Researcher: The target is Helix-turn-helix protein. Residues are counted straight along each chain, H: and L: mark the binder's heavy and light chains, and residues without a prefix belong to the target.
Target sequence: MPDVNLPAYPLLEQILKLKGFSLQPMYSNREVAEIFGVSIRAIQDRIKRGGLTPRNLPGRARFLPLDLEQFLANSLKTIR
Starting antibody, heavy and light variable domains: VH: EVQLVQSGAEVKKPGASVKVSCKASGYTFTYDDMHWVRQAPGQGLEWMGRIDANSGTTNYAQKFQGRVTMTRDTSISTAYMELSRLRSDDTAVYYCARGWTLYWGQGTLVTVSS VL: QSVLTQPPSVSEAPRQRVTISCSGSSSSSLINYIHWYQQLPGKAPKLLIYYAILRAAGVSDRFSGSKSGTSASLAISGLQSEDEADYYCAAIDFNRLRVVFGGGTKLTVL

Computed backbone of the complex, before any changes:
């Protein structure tokens, strides 16, 4: 069985690749909205509901890649 | 492809320190955490801690707090784990592992014997 | 620290199916972040299943993961002699930035 190099953020990096974005060290609310293809208001709603937890980061950055990956992993449905 | 190449096996006496290196290639080193995990002969996997390769921030398992130091050198894409005040039950294979899905290096045997 | 419990050993005949469970005292909050690893004798662990249910690329579809409540399971169908290995679950605690390993399960193919 061949060894497979899974990227560090497999769910996030799949989306980034499909949209032609590169991985960044930090993300703003607007950048997250663009990556997920949703409105900034939808991101703000996720923050209010506790699905995304913003960090105190420089400038407009609010999320690390691991925060986005955690959110995506938590959104997976059980397959039967 | 991603590679993690660890330093060679070491034999140490009780009371000494060991520093294991892990050179990474095939990805942007500063974008991922590096984990260190050990496995004593015949035993299970034991998480020791991690370092954020970008910031240098560390989190250690309580068992190793005070004895372990994890560092990195971003200019050569290399992570380090140093364990001090070695004792015989520190004999184990020490692995580095990239990211939170854990891509593993080949392991480094550290033998502590008098 | 959280503890993940696995059976110490499981065994089954060739071509049959086996399951390995992984459960813990705080696993409900971490159930979506369970990974499964295969460790062949003398080798480093290798990822099989991530986020409880996703198969890593290149891993045979004889391996599958599932979750229910506070427990995750690895299933291996069509058992082959080369499946003899130790199997570990790990939970990723993104909030505390820690990894918790299960105790491991030795699989014997009879």
């Amino acid at each position: 069985m061949p060894d497979v190099n899974l990227p560090a953020y497999p769910l996030l990096e799949q989306i980034l690749k499909l949209k032609g974005f590169s991985l960044q060290p930090m993300y703003s609310n607007r950048e997250v909205a663009e990556i997920f293809g949703v409105s900034i208001r939808a991101i703000q709603d996720r923050i209010k509901r506790g699905g995304l937890t913003p960090r105190n980061l420089p400038g407009r950055a609010r999320f690390l890649p691991l925060d986005l990956e955690q959110f995506l992993a938590n959104s997976l449905k059980t397959i039967r | 492809e991603v590679q993690l190449v660890q330093s060679g096996a070491e034999v140490k006496k009780p009371g000494a320190s060991v520093k294991v290196s892990c050179k990474a290639s095939g990805y942007t080193f500063t974008y991922d955490d590096m984990h260190w995990v050990r496995q004593a002969p015949g035993q299970g996997l034991e998480w020791m801690g991690r370092i954020d390769a970008n910031s240098g921030t560390t989190n250690y398992a309580q068992k190793f707090q005070g004895r372990v130091t994890m560092t990195r050198d971003t200019s050569i894409s290399t992570a380090y784990m140093e364990l001090s005040r070695l004792r015989s039950d520190d004999t184990a294979v020490y692995y580095c592992a990239r990211g939170w899905t854990l891509y593993w290096g080949q392991g480094t045997l550290v033998t502590v014997s008098s | 620290q959280s503890v993940l419990t696995q059976p110490p050993s499981v065994s089954e005949a060739p071509r049959q199916r086996v399951t390995i469970s992984c459960s813990g005292s705080s696993s409900s909050s971490l159930i979506n972040y369970i990974h499964w690893y295969q460790q062949l004798p003398g080798k480093a662990p290798k990822l099989l299943i991530y986020y409880a249910i996703l198969r890593a690329a290149g891993v045979s579809d004889r391996f599958s993961g599932s979750k229910s409540g506070t427990s995750a399971s690895l299933a291996i169908s069509g058992l082959q002699s080369e499946d003899e290995a130790d199997y570990y679950c790990a939970a990723i605690d993104f909030n505390r930035l820690r990894v918790v390993f299960g105790g491991g399960t030795k699989l014997t193919v009879l």
Structures and verdicts alike come from computation, not measurement, so whether any of these designs really binds is unknown.

Researcher: The first trial is L:Y33→L/L:I53→L. Is this variant a poorer binder of the target than the starting design?

Modeller: In the start, L:Y33, in the first light-chain loop, lies against Q70 and A73. L:I53, in the second, only grazes L76, K77 and I79. The prediction is no, a better binder, so the pair becomes the current lead. L:L33 keeps Q70 but gives up A73, while L:L53 now sits firmly on L76, and nearby L:F94 adds E69. A likely reason is that compact, greasy side chains suit this helix surface, but the two replacements arrive together, so neither can claim the gain yet.

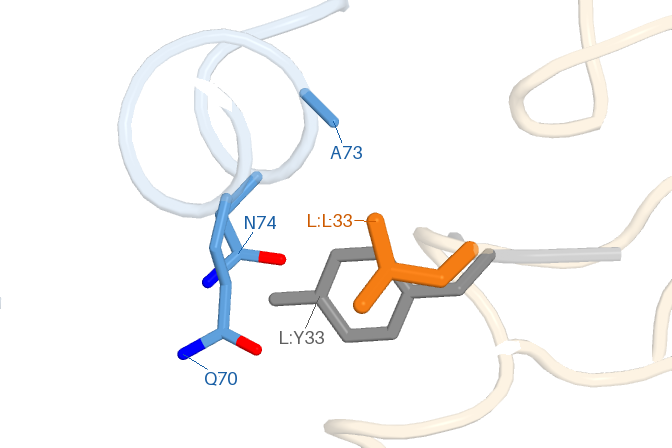
Close-up of L:Y33→L with target residues Q70, A73 and N74; the old side chain is gray, the new one orange and the target blue. In every panel, a dashed line is a polar contact in that particular model; the description keeps to bonds found in a majority of the models.

Researcher: Next trial: H:R98→D/L:N32→S. Does this variant still hold onto the target as well as before?

Modeller: H:R98, in the third heavy-chain loop, comes near N5 and L6. L:N32, in the first light-chain loop, hydrogen-bonds to N74 and rests on it. The model expects the variant to hold on far less well, and the lead stays. Neither new residue is placed against the target with any confidence. Swapping a long positive side chain for a short negative one is a plausible cause, and so is shortening the asparagine; this trial can't separate them.

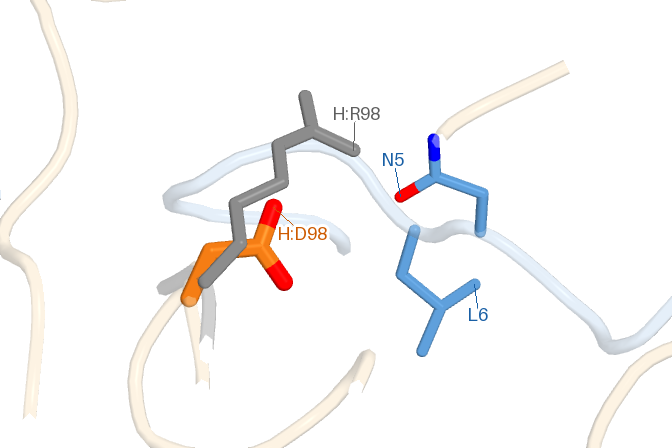
Close-up of H:R98→D, laid onto the earlier design's pose, with target residues N5 and L6.

Researcher: Now L:Y51→M. Is it a stronger or weaker binder than the current lead?

Modeller: L:Y51, in the second light-chain loop, is a busy residue: it lies against L11, E69 and A73 and hydrogen-bonds to E69. The variant is predicted to be much weaker, so the lead is unchanged. The model finds no dependable position for L:M51. Methionine is greasy enough for L11 and A73, but it lacks the aromatic ring and the polar hydroxyl, which probably leaves E69 without its partner.

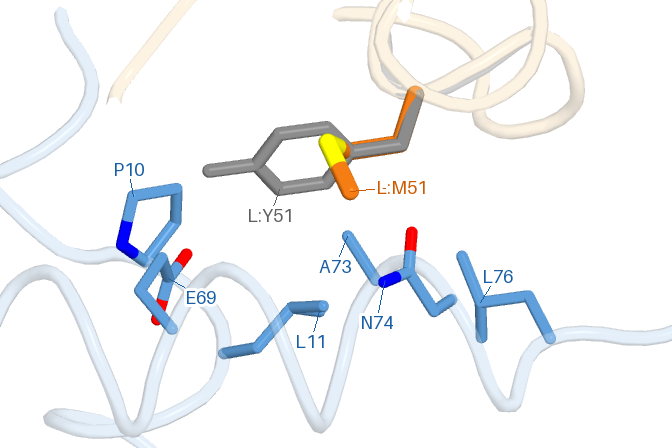
Close-up of L:Y51→M, laid onto the earlier design's pose, with target residues P10, L11, E69, A73, N74 and L76.

Researcher: Give a verdict on L:L53→I: tighter, looser, or the same binding?

Modeller: L:L53 rests on L76 in the lead. The predicted verdict is the same, about level, and the lead is kept. L:I53 still covers L76, and L:K67 picks up T78. The two side chains are equally greasy and equal in size, which probably explains the tie. The trial also untangles the first one: this variant is the start plus L:Y33→L alone, and it keeps pace with the lead. Most of that early gain therefore seems to come from position 33.

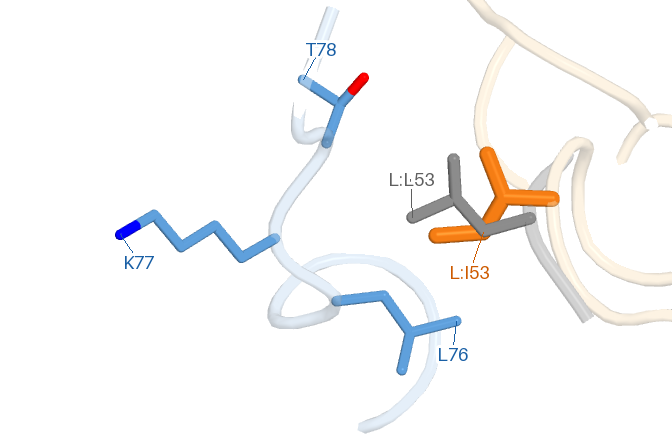
Close-up of L:L53→I with target residues L76, K77 and T78.

Researcher: The next trial is H:Y103→S/L:Y50→V. Is this variant a poorer binder than the current lead?

Modeller: H:Y103, in the third heavy-chain loop, covers D3 and N5. L:Y50, a light-chain framework residue, lies on L6 and P10. Yes, a far poorer binder by prediction, and the lead stands. Both new residues lose any trustworthy placement. Two aromatic rings shrink at once, so lost contact area is the likely trouble, but which loss matters more is open.

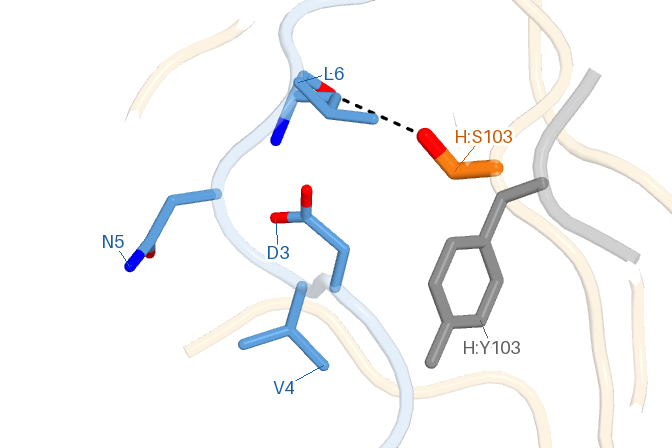
Close-up of H:Y103→S with target residues D3, V4, N5 and L6.

Researcher: Take L:N32→D. Does the variant still hold onto the target as well as before?

Modeller: L:N32 hydrogen-bonds to N74 and packs against it. No, it is predicted to hold on far less well, and the lead doesn't change. The model can't settle L:D32 at the interface. Aspartate is nearly the same size as asparagine, so the likely culprit is the negative charge, put where a neutral polar group had been.

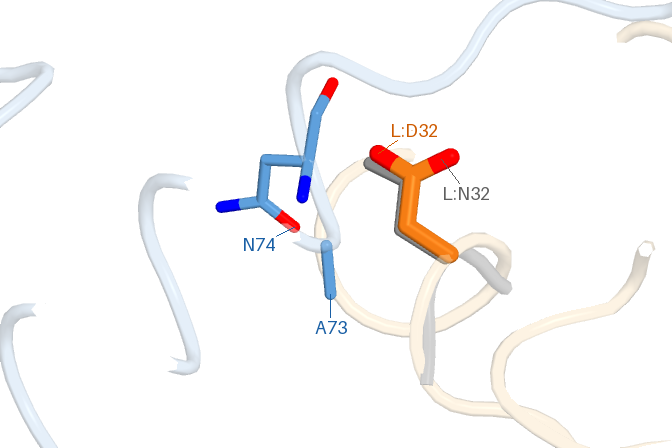
Close-up of L:N32→D, laid onto the earlier design's pose, with target residues A73 and N74.

Researcher: Now L:Y50→F/L:A56→F. Is this one stronger or weaker than the current lead?

Modeller: L:Y50 covers L6 and P10, while L:A56, in the second light-chain loop, has no lasting contact with the target. The computed answer is much weaker, so the lead remains. Neither phenylalanine gets a reliable position. One replacement removes only a hydroxyl and the other adds a large ring, but the contacts don't show which does the harm.

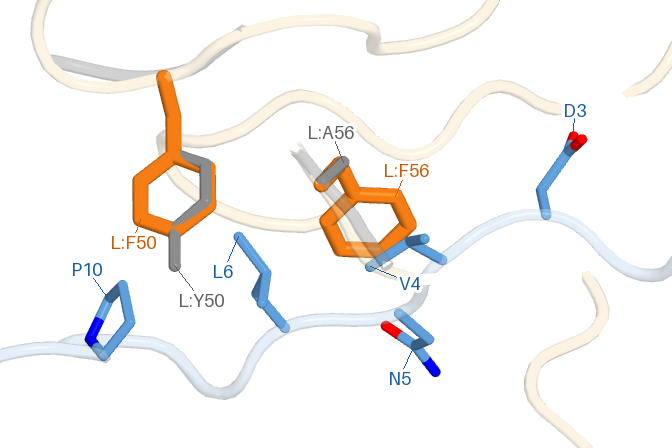
Close-up of L:Y50→F/L:A56→F, laid onto the earlier design's pose, with target residues D3, V4, N5, L6 and P10.

Researcher: Give a verdict on L:A56→Y: tighter, looser, or the same?

Modeller: L:A56 makes no steady contact in the lead. The same, according to the prediction, and the lead is kept. L:Y56 reaches N5 and L6, but its neighbour L:A57 lets go of V4. That exchange may be why the extra ring brings no net benefit. It also shows that a large aromatic can be tolerated here.

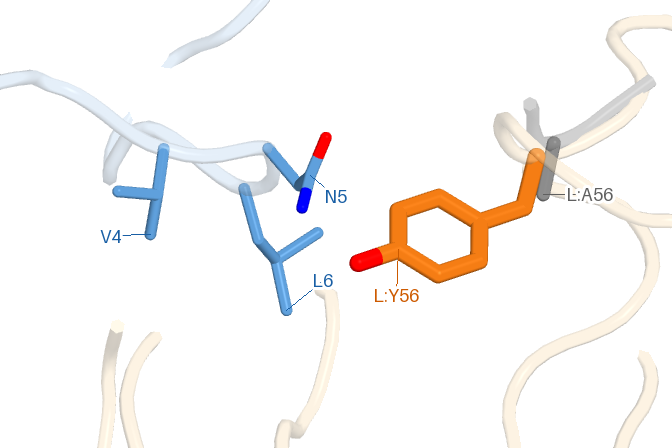
Close-up of L:A56→Y with target residues V4, N5 and L6.

Researcher: Next, H:Y103→T. Is it a poorer binder than the current lead?

Modeller: H:Y103 lies against D3 and N5. No, the model rates it about equivalent, and the lead stays. H:T103 makes no lasting contact of its own, though H:W100 now touches Y9, which may compensate. So the tyrosine ring looks dispensable. That shifts suspicion for the failed H:Y103→S/L:Y50→V pair towards L:Y50→V, though serine was never tried alone.

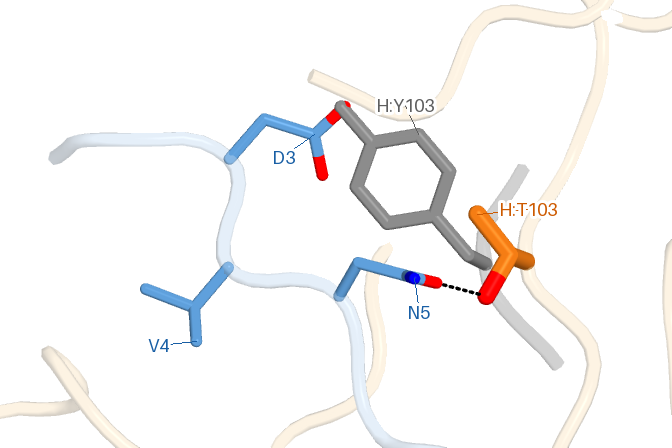
Close-up of H:Y103→T with target residues D3, V4 and N5.

Researcher: Next trial: L:A56→P. Does the variant hold onto the target as well as before?

Modeller: As before, L:A56 has no steady partner, while L:A57 beside it touches V4. Yes, and even better, by prediction, so this variant becomes the current lead. L:P56 now meets V4 itself, and L:A57 gives that contact up. The count of partners hardly changes, so the contacts don't fully explain the gain; a somewhat larger nonpolar side chain against valine is a reasonable guess.

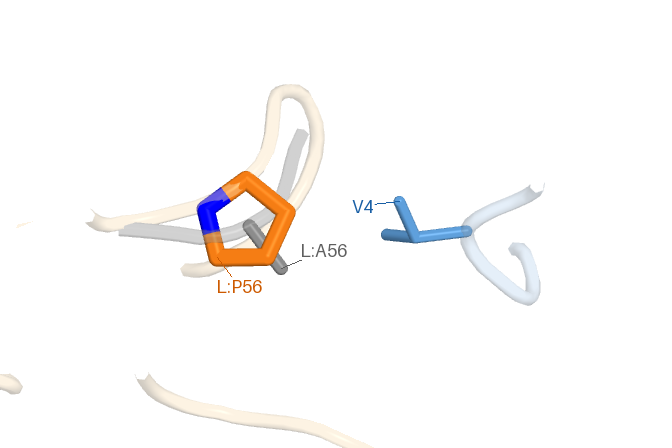
Close-up of L:A56→P with target residue V4.

Researcher: On that lead, H:D32→A/L:Y50→F. Stronger or weaker?

Modeller: H:D32, in the first heavy-chain loop, hydrogen-bonds to the backbone of A8 and lies against it. L:Y50 covers L6 and P10. Neither: the variant is predicted to be about on par, and the lead is unchanged. L:F50 keeps both L6 and P10, as expected of a ring that loses only its hydroxyl. H:A32 merely brushes A8. H:Y31 gains L23, while L:L33 loses Q70, L:F94 loses E69, and the salt bridge from L:K46 to D3 goes. Since L:Y50→F is tolerated here, it is less likely to have sunk the earlier double phenylalanine variant by itself.

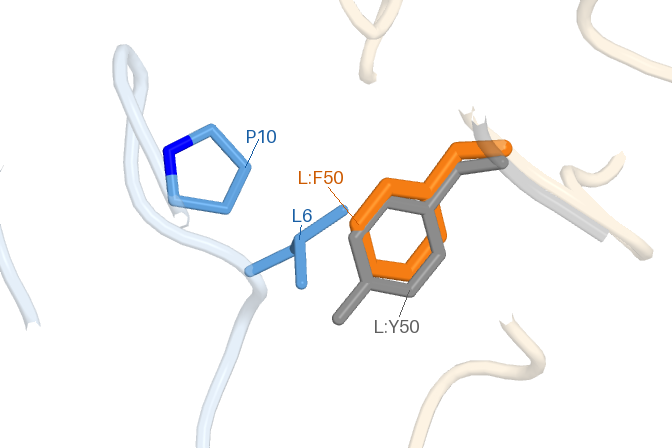
Close-up of L:Y50→F with target residues L6 and P10.

Researcher: Give a verdict on H:Y103→H: tighter, looser, or the same?

Modeller: In this lead H:Y103 touches D3 and V4. The same, the model says, so the lead stays. H:H103 sits on N5 instead, and L:K46 loses its salt bridge to D3. Like threonine before it, histidine suggests that this position is forgiving, perhaps because its contacts are easily exchanged.

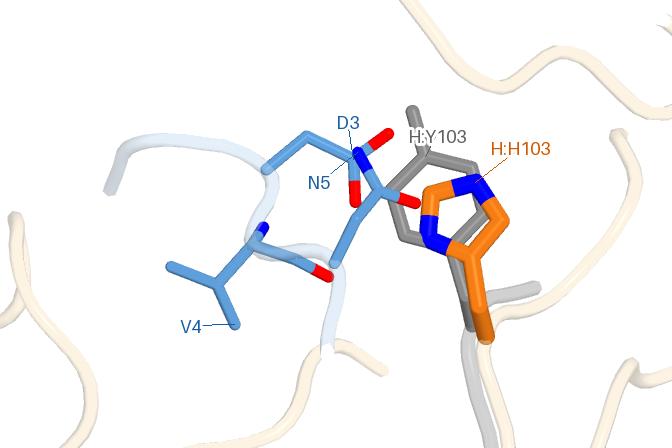
Close-up of H:Y103→H with target residues D3, V4 and N5.

Researcher: Now H:R98→K. Is it a poorer binder than the current lead?

Modeller: H:R98 hydrogen-bonds to N5 and to the backbone of L6. No, a better binder by prediction, and it becomes the current lead. H:K98 keeps both hydrogen bonds. L:L53 gains K77, while H:T101 loses P10. Keeping the positive charge probably preserves the anchor, but these contacts don't say why lysine should beat arginine.

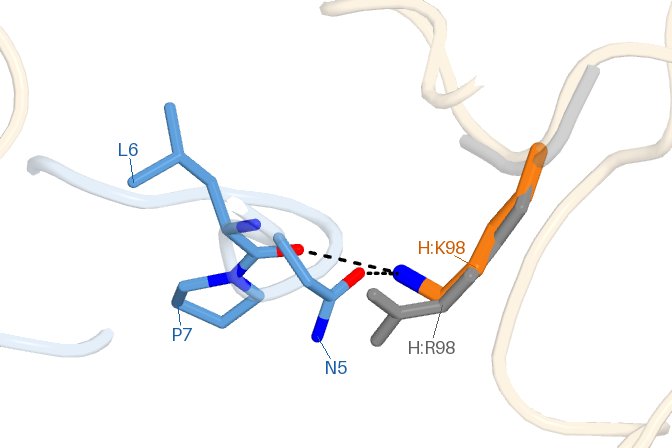
Close-up of H:R98→K with target residues N5, L6 and P7.

Researcher: Next trial: H:D32→W. Does it still hold on as well as before?

Modeller: H:D32 rests on A8. No, it is expected to hold on less well, and the lead stands. H:W32 covers both P7 and A8, yet contacts elsewhere fall away: H:K98 loses the backbone of L6, L:L53 loses K77, and L:K67 loses its hydrogen bond to the backbone of L76. Alanine was tolerated here alongside L:Y50→F, so the problem is more likely tryptophan's bulk than the missing charge.

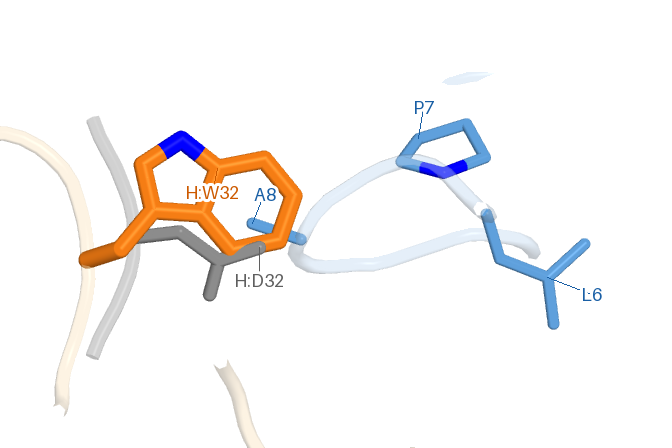
Close-up of H:D32→W with target residues L6, P7 and A8.

Researcher: And L:A57→L: stronger or weaker than the current lead?

Modeller: L:A57, in the second light-chain loop, only skims V4. Neither, by prediction; it is about level, and the lead is kept. L:L57 skims V4 in the same way, so the added greasy bulk apparently finds nothing to cover.

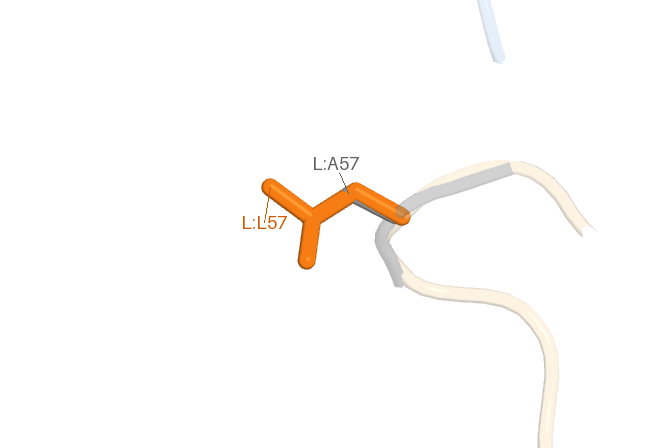
Close-up of L:A57→L, with no target residue close enough to be drawn.

Researcher: Give a verdict on L:L53→I in this lead: tighter, looser, or the same?

Modeller: L:L53 now touches L76, K77 and T78. The same, as modelled, so the lead stays. L:I53 keeps only L76. That matches the earlier result at this position, and suggests that L76 is the contact that counts.

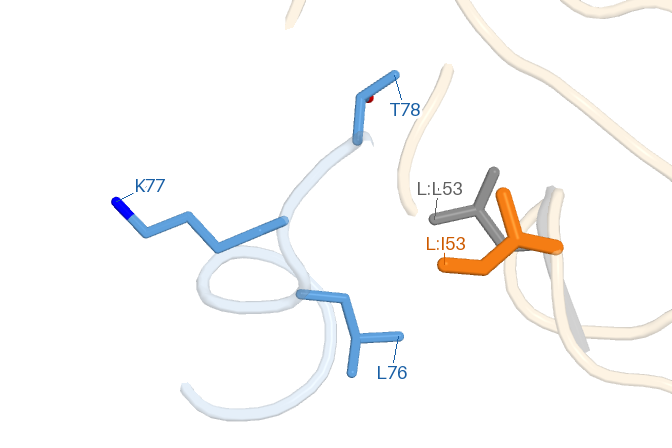
Close-up of L:L53→I with target residues L76, K77 and T78.

Researcher: Which design comes out best overall?

Modeller: The lead set by H:R98→K. It carries L:Y33→L, L:I53→L, L:A56→P and H:R98→K, and is predicted to be far better than the start, with moderate confidence in its interface.
Best design, heavy and light variable domains: VH: EVQLVQSGAEVKKPGASVKVSCKASGYTFTYDDMHWVRQAPGQGLEWMGRIDANSGTTNYAQKFQGRVTMTRDTSISTAYMELSRLRSDDTAVYYCAKGWTLYWGQGTLVTVSS VL: QSVLTQPPSVSEAPRQRVTISCSGSSSSSLINLIHWYQQLPGKAPKLLIYYALLRPAGVSDRFSGSKSGTSASLAISGLQSEDEADYYCAAIDFNRLRVVFGGGTKLTVL

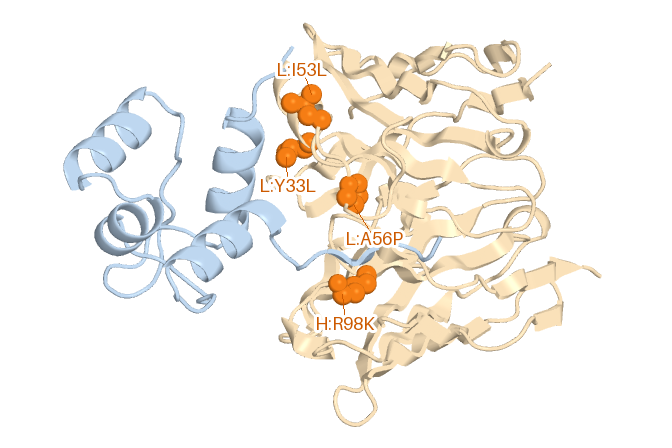
The whole final complex, target pale blue and binder pale orange, with the side chains that differ from the start as orange spheres.

Researcher: So what does this target want from a binder?

Modeller: The predictions favor a light chain that matches a mostly greasy surface dotted with polar groups. L:51 wants tyrosine, which covers L11 and A73 and bonds to E69; methionine fails. L:32 wants neutral asparagine for N74; aspartate fails, and serine is doubtful, having been tried only beside H:R98→D. L:50 wants an aromatic ring over L6 and P10: phenylalanine can serve, while valine is suspect. L:33 favors leucine over tyrosine, and L:53 accepts leucine or isoleucine on L76.

At L:56, proline is favored near V4. Tyrosine is tolerated there, but phenylalanine failed in a pair, so aromatics are uncertain.

On the heavy chain, H:98 wants a positive side chain reaching N5 and L6, with lysine ahead of arginine; avoid a negative one, though that evidence comes from a pair. H:32 should stay small, without tryptophan's bulk. H:103 is lenient, since threonine and histidine both hold level, and L:57 gains nothing from leucine.

Other contacts, such as L:F94 on L66, E69 and Q70, were never varied, so their importance remains untested.